The target is a glutaredoxin, or possibly one domain of it. Its site combines strands bearing exposed hydrophobic side chains with neighbouring loops and helices, and is dotted with lysines.

Target sequence: MNAKQAKLGEKEALELVEQVSEIYAAKGKKLVHLKLKKDQPSRETLKKLMLGPTGNLRAPTLRKGKTLLVGFDEETYEKLLG

Starting antibody Fv: VH: QVQLVQSGAEVKKPGSSVKVSCKASGGDTSSYLISWVRQAPGQGLEWMGWILRKIGKANYAQKFQGRVIITADESSNTAYMELNSLKSEDTAVYYCAKQGIPSPYDSSDDPGGTIDIWGQGTMVTVSS VL: DIVLTQTPLSLPVSLGDQASISCRSSQSVYDEDFGDSLHWYLQKPGQSPKLLIYKVSNRYSGVPDRFSGSGSGTDFTLKISRVEAEDLGVYFCSQSLSFERMTFGAGTKLELK

This is the structural model for those sequences.
Amino acid sequence: MNAKQAKLGEKEALELVEQVSEIYAAKGKKLVHLKLKKDQPSRETLKKLMLGPTGNLRAPTLRKGKTLLVGFDEETYEKLLG
Amino acid sequence: QVQLVQSGAEVKKPGSSVKVSCKASGGDTSSYLISWVRQAPGQGLEWMGWILRKIGKANYAQKFQGRVIITADESSNTAYMELNSLKSEDTAVYYCAKQGIPSPYDSSDDPGGTIDIWGQGTMVTVSS
Amino acid sequence: DIVLTQTPLSLPVSLGDQASISCRSSQSVYDEDFGDSLHWYLQKPGQSPKLLIYKVSNRYSGVPDRFSGSGSGTDFTLKISRVEAEDLGVYFCSQSLSFERMTFGAGTKLELK
Repeated sequence: MNAKQAKLGEKEALELVEQVSEIYAAKGKKLVHLKLKKDQPSRETLKKLMLGPTGNLRAPTLRKGKTLLVGFDEETYEKLLG
Repeated sequence: QVQLVQSGAEVKKPGSSVKVSCKASGGDTSSYLISWVRQAPGQGLEWMGWILRKIGKANYAQKFQGRVIITADESSNTAYMELNSLKSEDTAVYYCAKQGIPSPYDSSDDPGGTIDIWGQGTMVTVSS
Repeated sequence: DIVLTQTPLSLPVSLGDQASISCRSSQSVYDEDFGDSLHWYLQKPGQSPKLLIYKVSNRYSGVPDRFSGSGSGTDFTLKISRVEAEDLGVYFCSQSLSFERMTFGAGTKLELK
């Protein structure tokens, strides 16, 4: 799910959220962890963490099982896919 | 309830290396940061780095970049901190600790960005 | 790295006194999503540190209400309204603004006169 960010928008991002139990998001110098069942994050929070300025899903994004990873470096994703 | 149990005290010579283990029990810590903090005798706390097992990422304080390696073993639920090229100034108690990851939804029982569970500490003495 | 400067480094008190400890950061610890990421720990003699206050003013679970925190931006204060014997030890402030860099103040030793 790594190279498609420019073609995926808010609808697709929210659909991904429904398929996972947690999100790790790296944005700038910040790391955020959302536990979806416990936290029940608002749509605004999800959009802020998952979408870029154009309204498309931030690259890169990876789903591994029930965990969604948004905005980590290529080395991290390569390690998880290996 | 999560507990962190560290390996025992060590005496090392300058120029050698030390590897301290930190075994988690009573819960899964792969989704949280395992951080390493040291304290020289009579001194304050100094953050060294962390590992997040769930995504296989480690990060280090600038002061220790190049000398510290933080790893984890999935099968044993154990994190490790290795400090190389030891000097007498590295004499300290080394703690591993469970550190929360920030969220807009933090609570008093799970406050992100903080360390709420500490290991018992491992004394490392560097002397010639 | 963000440098945290605590004052005083040693604070002699009598039991029952009010105590006040300052933590000043070299730059803002504010984040628009998390607020001020400034925390306080207490280390009693012979023990590992323990979390006391998170995000400036929130007491961690089980912490007595005689502990309170305040401040914003770069200037923060921990207050103990009536010092008890169990409160003696070294207090550290800490910041966690970015996931890459946590730092601690040098500590304030709260001790009997």

Numbering runs sequentially along each chain, without an antibody scheme. Binder residues carry VH or VL, and unprefixed residues are the target's. All structures and changes in binding here are computed, not measured. Each variant is built on the template, the best design so far.

## Variant 1

VH K57L removes a lysine that rests on F72 and pairs with D73, while VL E100R reverses a charge with no stable partner. Binding-wise, the variant is predicted to be severely impaired. No reliable pose emerges. The missing salt bridge may matter, but the two replacements cannot be separated here.

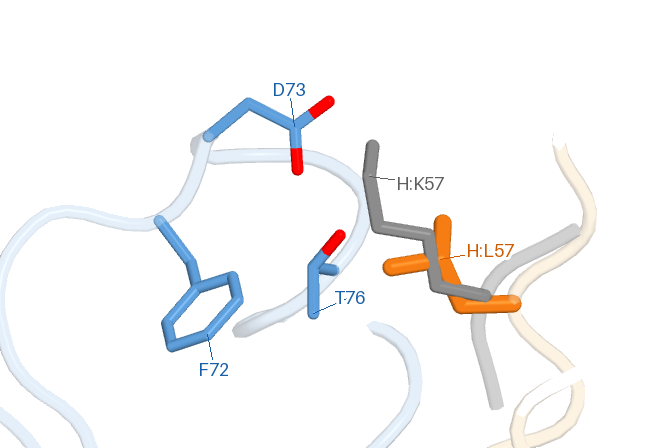
VH K57L overlaid on the template pose, with the old side chain gray, the new one orange and target F72, D73 and T76 blue. Throughout, dashed lines are the polar contacts of just the one model drawn; the text follows the consensus of the predictions, so the two can differ.

## Variant 2

VH I101W, VH P104F and VH D110W put aromatic rings into CDR-H3. The isoleucine nestles among Y24, L31, V32 and H33, the proline grazes V32, L34 and T45, and the aspartate pairs with K35. Predicted affinity, set against the template, comes out far behind. The complex cannot be placed with confidence, perhaps because so much bulk crowds the strand.

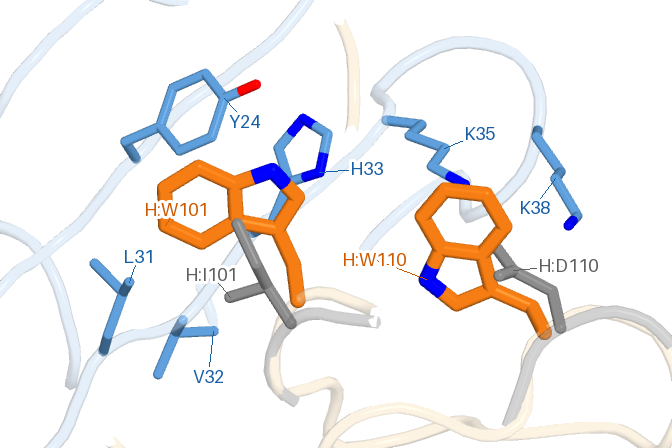
VH I101W and VH D110W overlaid on the template pose, near Y24, L31, H33 and K35.

## Variant 3

VH S31N, VH Y105S and VL F34Y come together. VH S31 hydrogen-bonds to Y24 through its backbone, and VL F34 leans on V32. VH Y105 lies against L34, D39, P41 and T45, hydrogen-bonding to T45 and the S42 backbone. The affinity prediction is a steep decline from the template. Without a trustworthy pose, contacts cannot explain it.

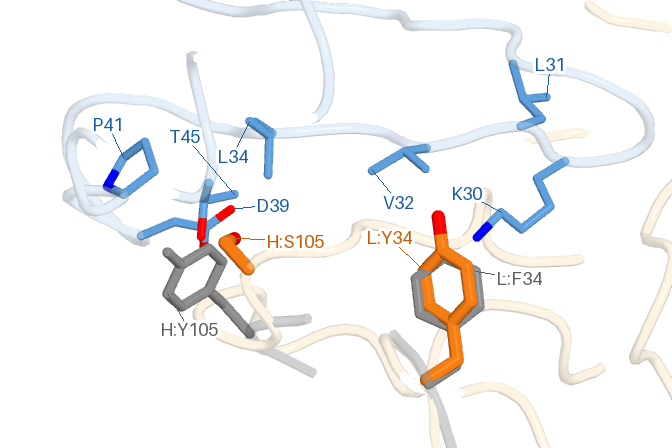
VH Y105S and VL F34Y overlaid on the template pose, near V32, L34, P41 and T45.

## Variant 4

The replacements are VH T29S, VH P102L and VL S98D. The threonine has no lasting contact, the proline shares a backbone hydrogen bond with H33, and the serine brushes K29. Per the model, binding moves upward, and this variant becomes the template.

VH L102 keeps the backbone bond and reaches K30, and VL D98 settles against K29, although VL E32 loses its salt bridge to K48. Added packing and an acid near lysines may both help.

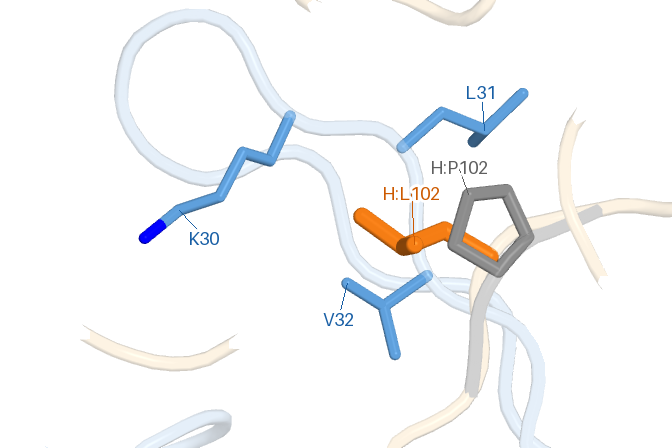
VH P102L beside K30, L31 and V32.

## Variant 5

VH G56T alters a glycine that skims K79. VL F99N replaces a ring lying against K29, K30 and L31, on a residue bonded backbone to backbone with K29. Binding-wise, the variant is predicted to be about unchanged, so the template stays.

VH T56 still skims K79. VL N99 keeps the backbone bond and both lysine contacts, and hydrogen-bonds to the L31 backbone. VL L97 gains a bond to K30 as VL D33 loses its bridge there, so gains may offset losses.

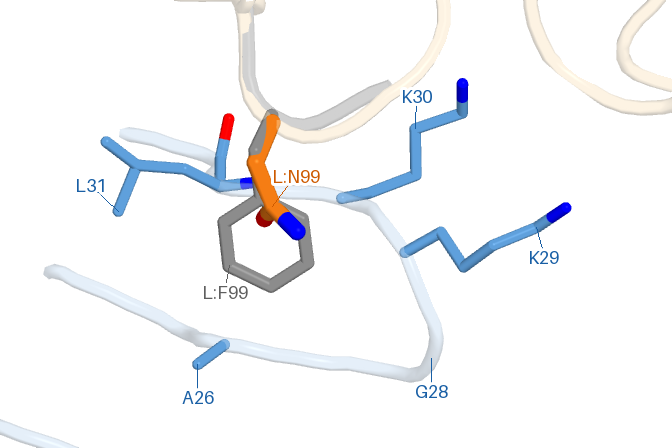
VL F99N beside K29, K30 and L31.

## Variant 6

VH Y105D removes the ring spanning L34, D39, P41 and T45, and VH D110S removes the partner of K35. Computed affinity comes out roughly even with the template, which is retained.

VH D105 only grazes D39, and VH S110 has no stable contact. However, VH D28 takes over K35, VH S30 bonds to Y24 and VH P104 meets T45, which may compensate. A residue with extensive contacts is not necessarily indispensable.

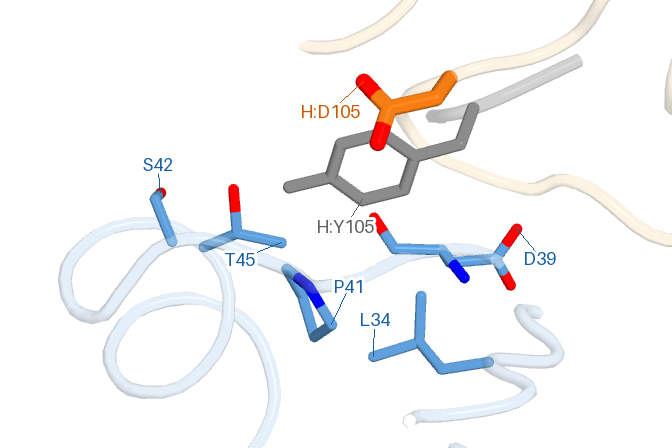
VH Y105D beside L34, D39, P41 and T45.

## Variant 7

VH S31L enlarges the serine bonded to Y24, and VH I55Y enlarges an isoleucine seated among L69, F72, T76 and L80. The affinity forecast is a large decline from the template. No dependable pose is found, and either side chain may be too big for its place.

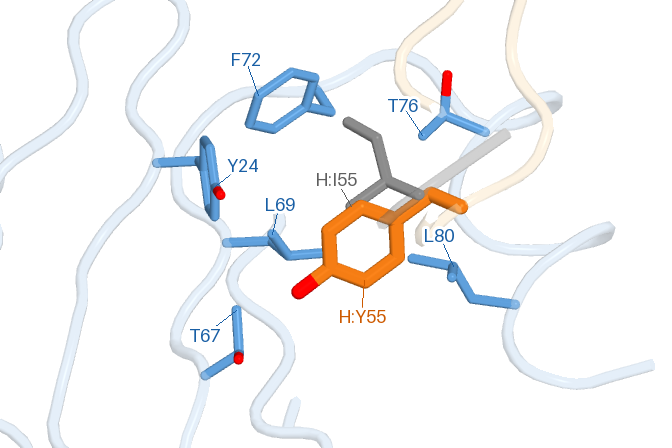
VH I55Y overlaid on the template pose, near L69, F72, T76 and L80.

## Variant 8

VH K57L is joined by VH S103W and VL D33Q. The lysine engages F72 and D73, the serine skims V32 through L34 and D39, and the aspartate bridges K30 and K48. Modelled binding moves sharply downward.

The pose shifts, with VH L57 now on Y77 and L80. VH W103 makes only glancing contacts, and VL Q33 just reaches K27. The lost charge pairs plausibly help hold the template's orientation.

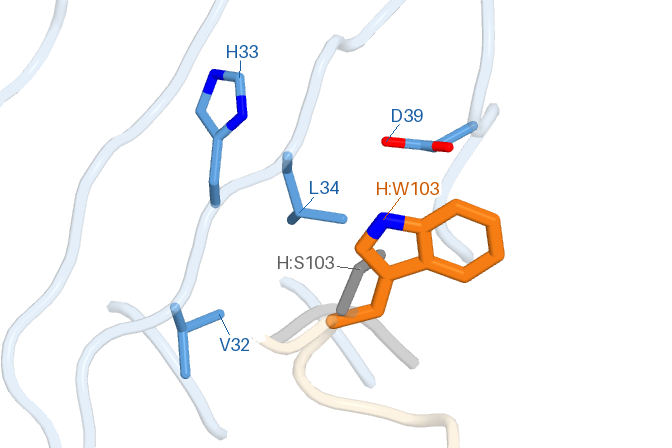
VH S103W beside V32, H33, L34 and D39.

## Variant 9

VH I101F changes the residue among Y24, L31, V32 and H33, and VL F99D changes the ring against K29, K30 and L31. Binding-wise, the variant is predicted to be impaired.

VH F101 loses V32, and VL D99 holds only K29. VL D98 replaces VL D33 as a salt-bridge partner of K30. Thinner packing along the strand is a likely cause.

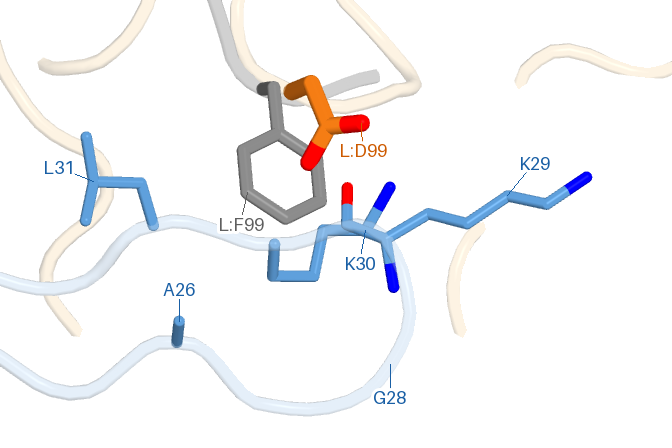
VL F99D beside K29, K30 and L31.

## Variant 10

VH I55S, VH Y105L and VH D110N alter the contacts with the L69/F72 patch, the L34/T45 surface and K35, respectively. Expected affinity comes out behind the template.

In a shifted pose, VH S55 scarcely reaches L69, VH L105 keeps some packing without hydrogen bonds, and VH N110 disengages. VL D31 and VL D33 lose their bridges to K30. Since variant 6 tolerates changes at the other two positions, the lost isoleucine is the leading suspect.

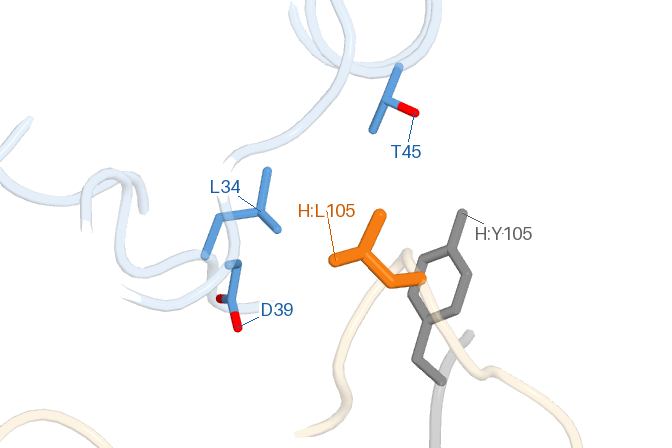
VH Y105L near L34, D39 and T45, with the template overlaid on the new pose.

## Variant 11

VH I101V shortens the side chain spanning Y24 and L31 through H33. VH Y105R replaces the ring on the L34/T45 surface, and VL D98N neutralizes the acid against K29. The affinity prediction is a decline from the template.

VH V101 loses Y24, VH R105 finds no steady partner, and VL N98 only brushes K29. Any of these losses could contribute.

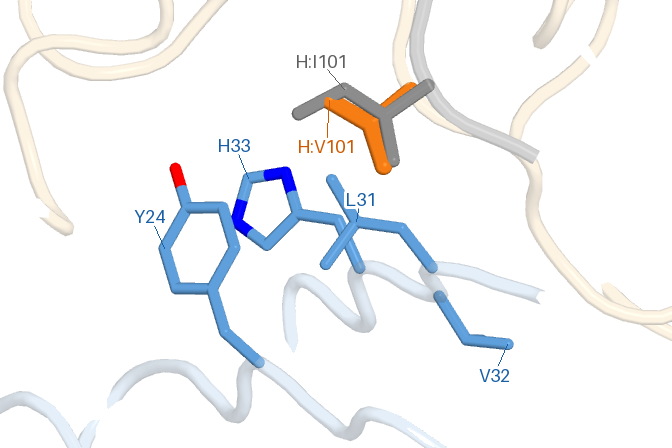
VH I101V beside Y24, L31, V32 and H33.

## Variant 12

VH S31F, VH Y105T and VL D33V replace the serine bonded to Y24, the ring against L34 and T45, and the acid bridging K30 and K48. Per the model, binding falls far below the template. The pose is too uncertain to read, though added bulk in CDR-H1 and the missing acid are plausible causes.

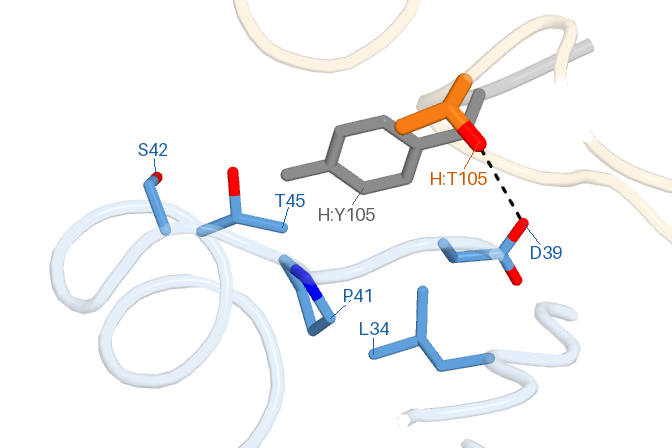
VH Y105T beside L34, D39, P41 and T45.

## Variant 13

VH I55S and VH Y105R now appear together, replacing the side chains on the L69/F72 patch and the L34/T45 surface. Binding-wise, the variant is modelled as greatly impaired.

VH S55 retains only F72 and VH R105 only D39. The bridges from VH D110 to K35 and VL D33 to K30 vanish. Serine probably covers the patch poorly, and arginine may be unwelcome near so many lysines.

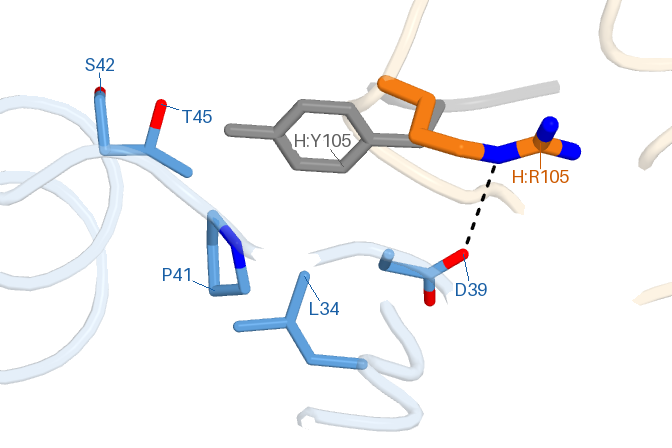
VH Y105R beside L34, D39, P41 and T45.

## Variant 14

VH S31N changes the serine bonded to Y24, VH I55V trims the residue among L69, F72, T76 and L80, and VL D31K reverses a charge paired with K30. Predicted affinity comes out far behind the template.

VH N31 rests on H33, VH V55 loses T76 and L80, and VL K31 meets K30 without a salt bridge. Repulsion between the lysines may compound the reduced packing.

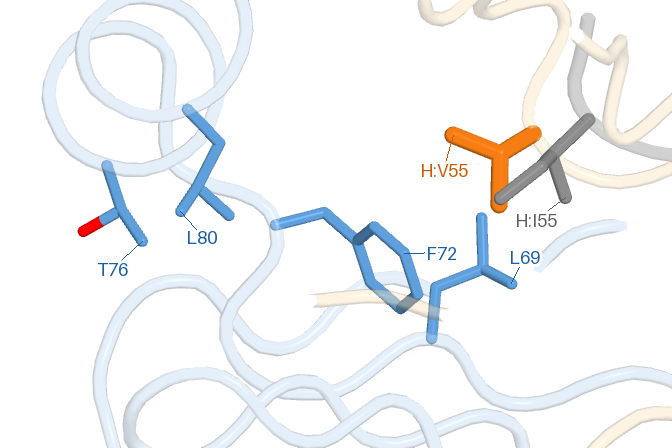
VH I55V beside L69, F72, T76 and L80.

## Variant 15

VH Y105W, VL F34N and VL F99I exchange three aromatic residues. The first covers the L34/T45 surface, the second K30 and V32, and the third K29 through L31. The affinity forecast is a decline from the template.

VH W105 preserves the packing but not the hydrogen bonds, VL N34 merely grazes K30, and VL I99 keeps only its backbone bond. Uncovering the strand around K30 is a plausible cause.

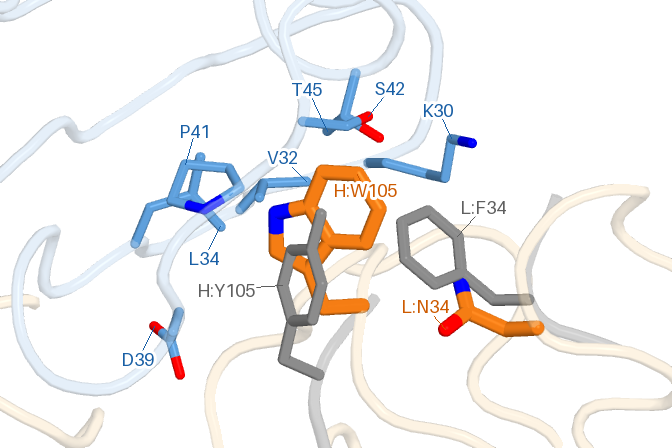
VH Y105W and VL F34N with K30, V32, L34, P41 and T45.

## Variant 16

VL D33S removes the acid bridging K30 and K48, and VL F34T removes the ring on K30 and V32. Computed binding moves downward from the template.

VL S33 has no lasting contact, and VL T34 hardly reaches V32. VL E32 picks up K48, which apparently cannot make up for the shorter, neutral side chains.

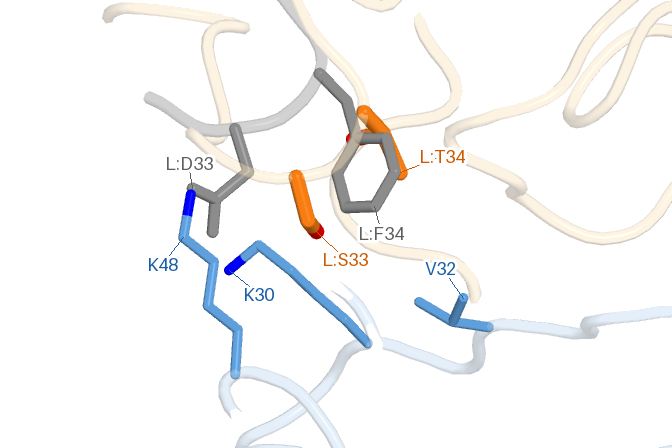
VL D33S and VL F34T beside K30, V32 and K48.

## Variant 17

VL D36T removes an acid with no stable target contact, and VL E100R reverses one that grazes L31. Binding-wise, the variant is predicted to be improved, and it becomes the template.

VL T36 remains unengaged, and VL R100 only skims G28 and K29. Elsewhere, VH D28 takes K35 from VH D110, while VH S30 and VH I55 engage Y24 as VH I101 leaves it. Direct contacts do not explain the gain, which may be indirect. The result also points to VH K57L as the likelier problem in variant 1.

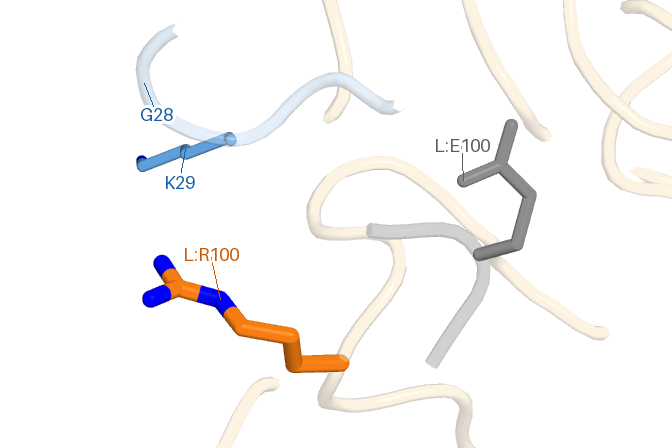
VL E100R near G28 and K29, with the earlier binder overlaid on the new pose.

## Variant 18

VH S30A changes a serine whose backbone bonds to Y24, and VH I55D puts an acid where isoleucine touches Y24, L69, F72 and L80. Predicted affinity comes out behind the template.

VH A30 only brushes Y24, VH D55 retains just L69, and VH D28 loses K35. A charge on this hydrophobic patch is probably costly.

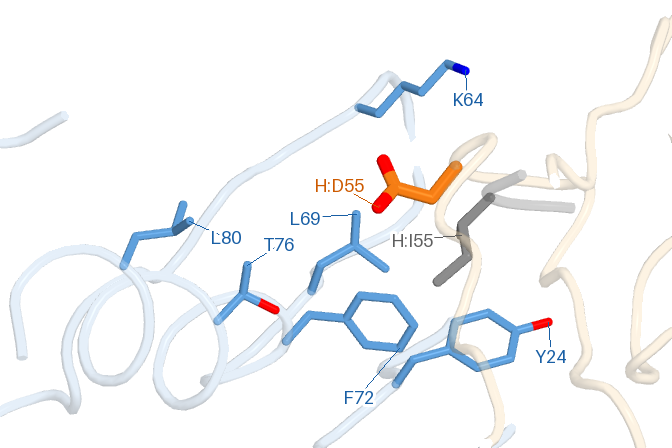
VH I55D beside Y24, L69, F72 and L80.

## The resulting design

The best design is variant 17, carrying VH T29S, VH P102L, VL D36T, VL S98D and VL E100R. It is predicted to bind better than the start, with moderate confidence in its interface.

Final sequence: VH: QVQLVQSGAEVKKPGSSVKVSCKASGGDSSSYLISWVRQAPGQGLEWMGWILRKIGKANYAQKFQGRVIITADESSNTAYMELNSLKSEDTAVYYCAKQGILSPYDSSDDPGGTIDIWGQGTMVTVSS VL: DIVLTQTPLSLPVSLGDQASISCRSSQSVYDEDFGTSLHWYLQKPGQSPKLLIYKVSNRYSGVPDRFSGSGSGTDFTLKISRVEAEDLGVYFCSQSLDFRRMTFGAGTKLELK

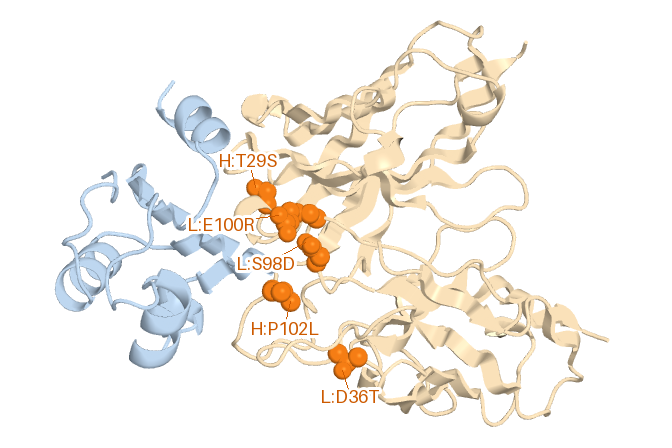
The final complex, with the target pale blue, the binder pale orange and side chains that differ from the start as orange spheres.

Because replacements always come in groups, lessons about single positions are inferences. The predictions favor medium-sized aliphatic side chains in the core: VH I55 on Y24, L69, F72 and L80, and VH I101 and VH L102 along K30 through H33. VL F34 and VL F99 add aromatic cover, although asparagine appears tolerable at the latter. Backbone bonds to H33 and K29 align the loops.

Around this core, the predictions favor complementary charges: VL D31 and VL D33 facing K30, with the latter also reaching K48, an acid near K35, and VH K54 and VH K57 facing E22 and D73. VH Y105 makes broad contact but appears replaceable in at least one combination.

They disfavor variants that enlarge VH S31, resize VH I55 or VH I101, put a polar residue on the hydrophobic patch, or strip the charge from VH K57, VL D31 or VL D33.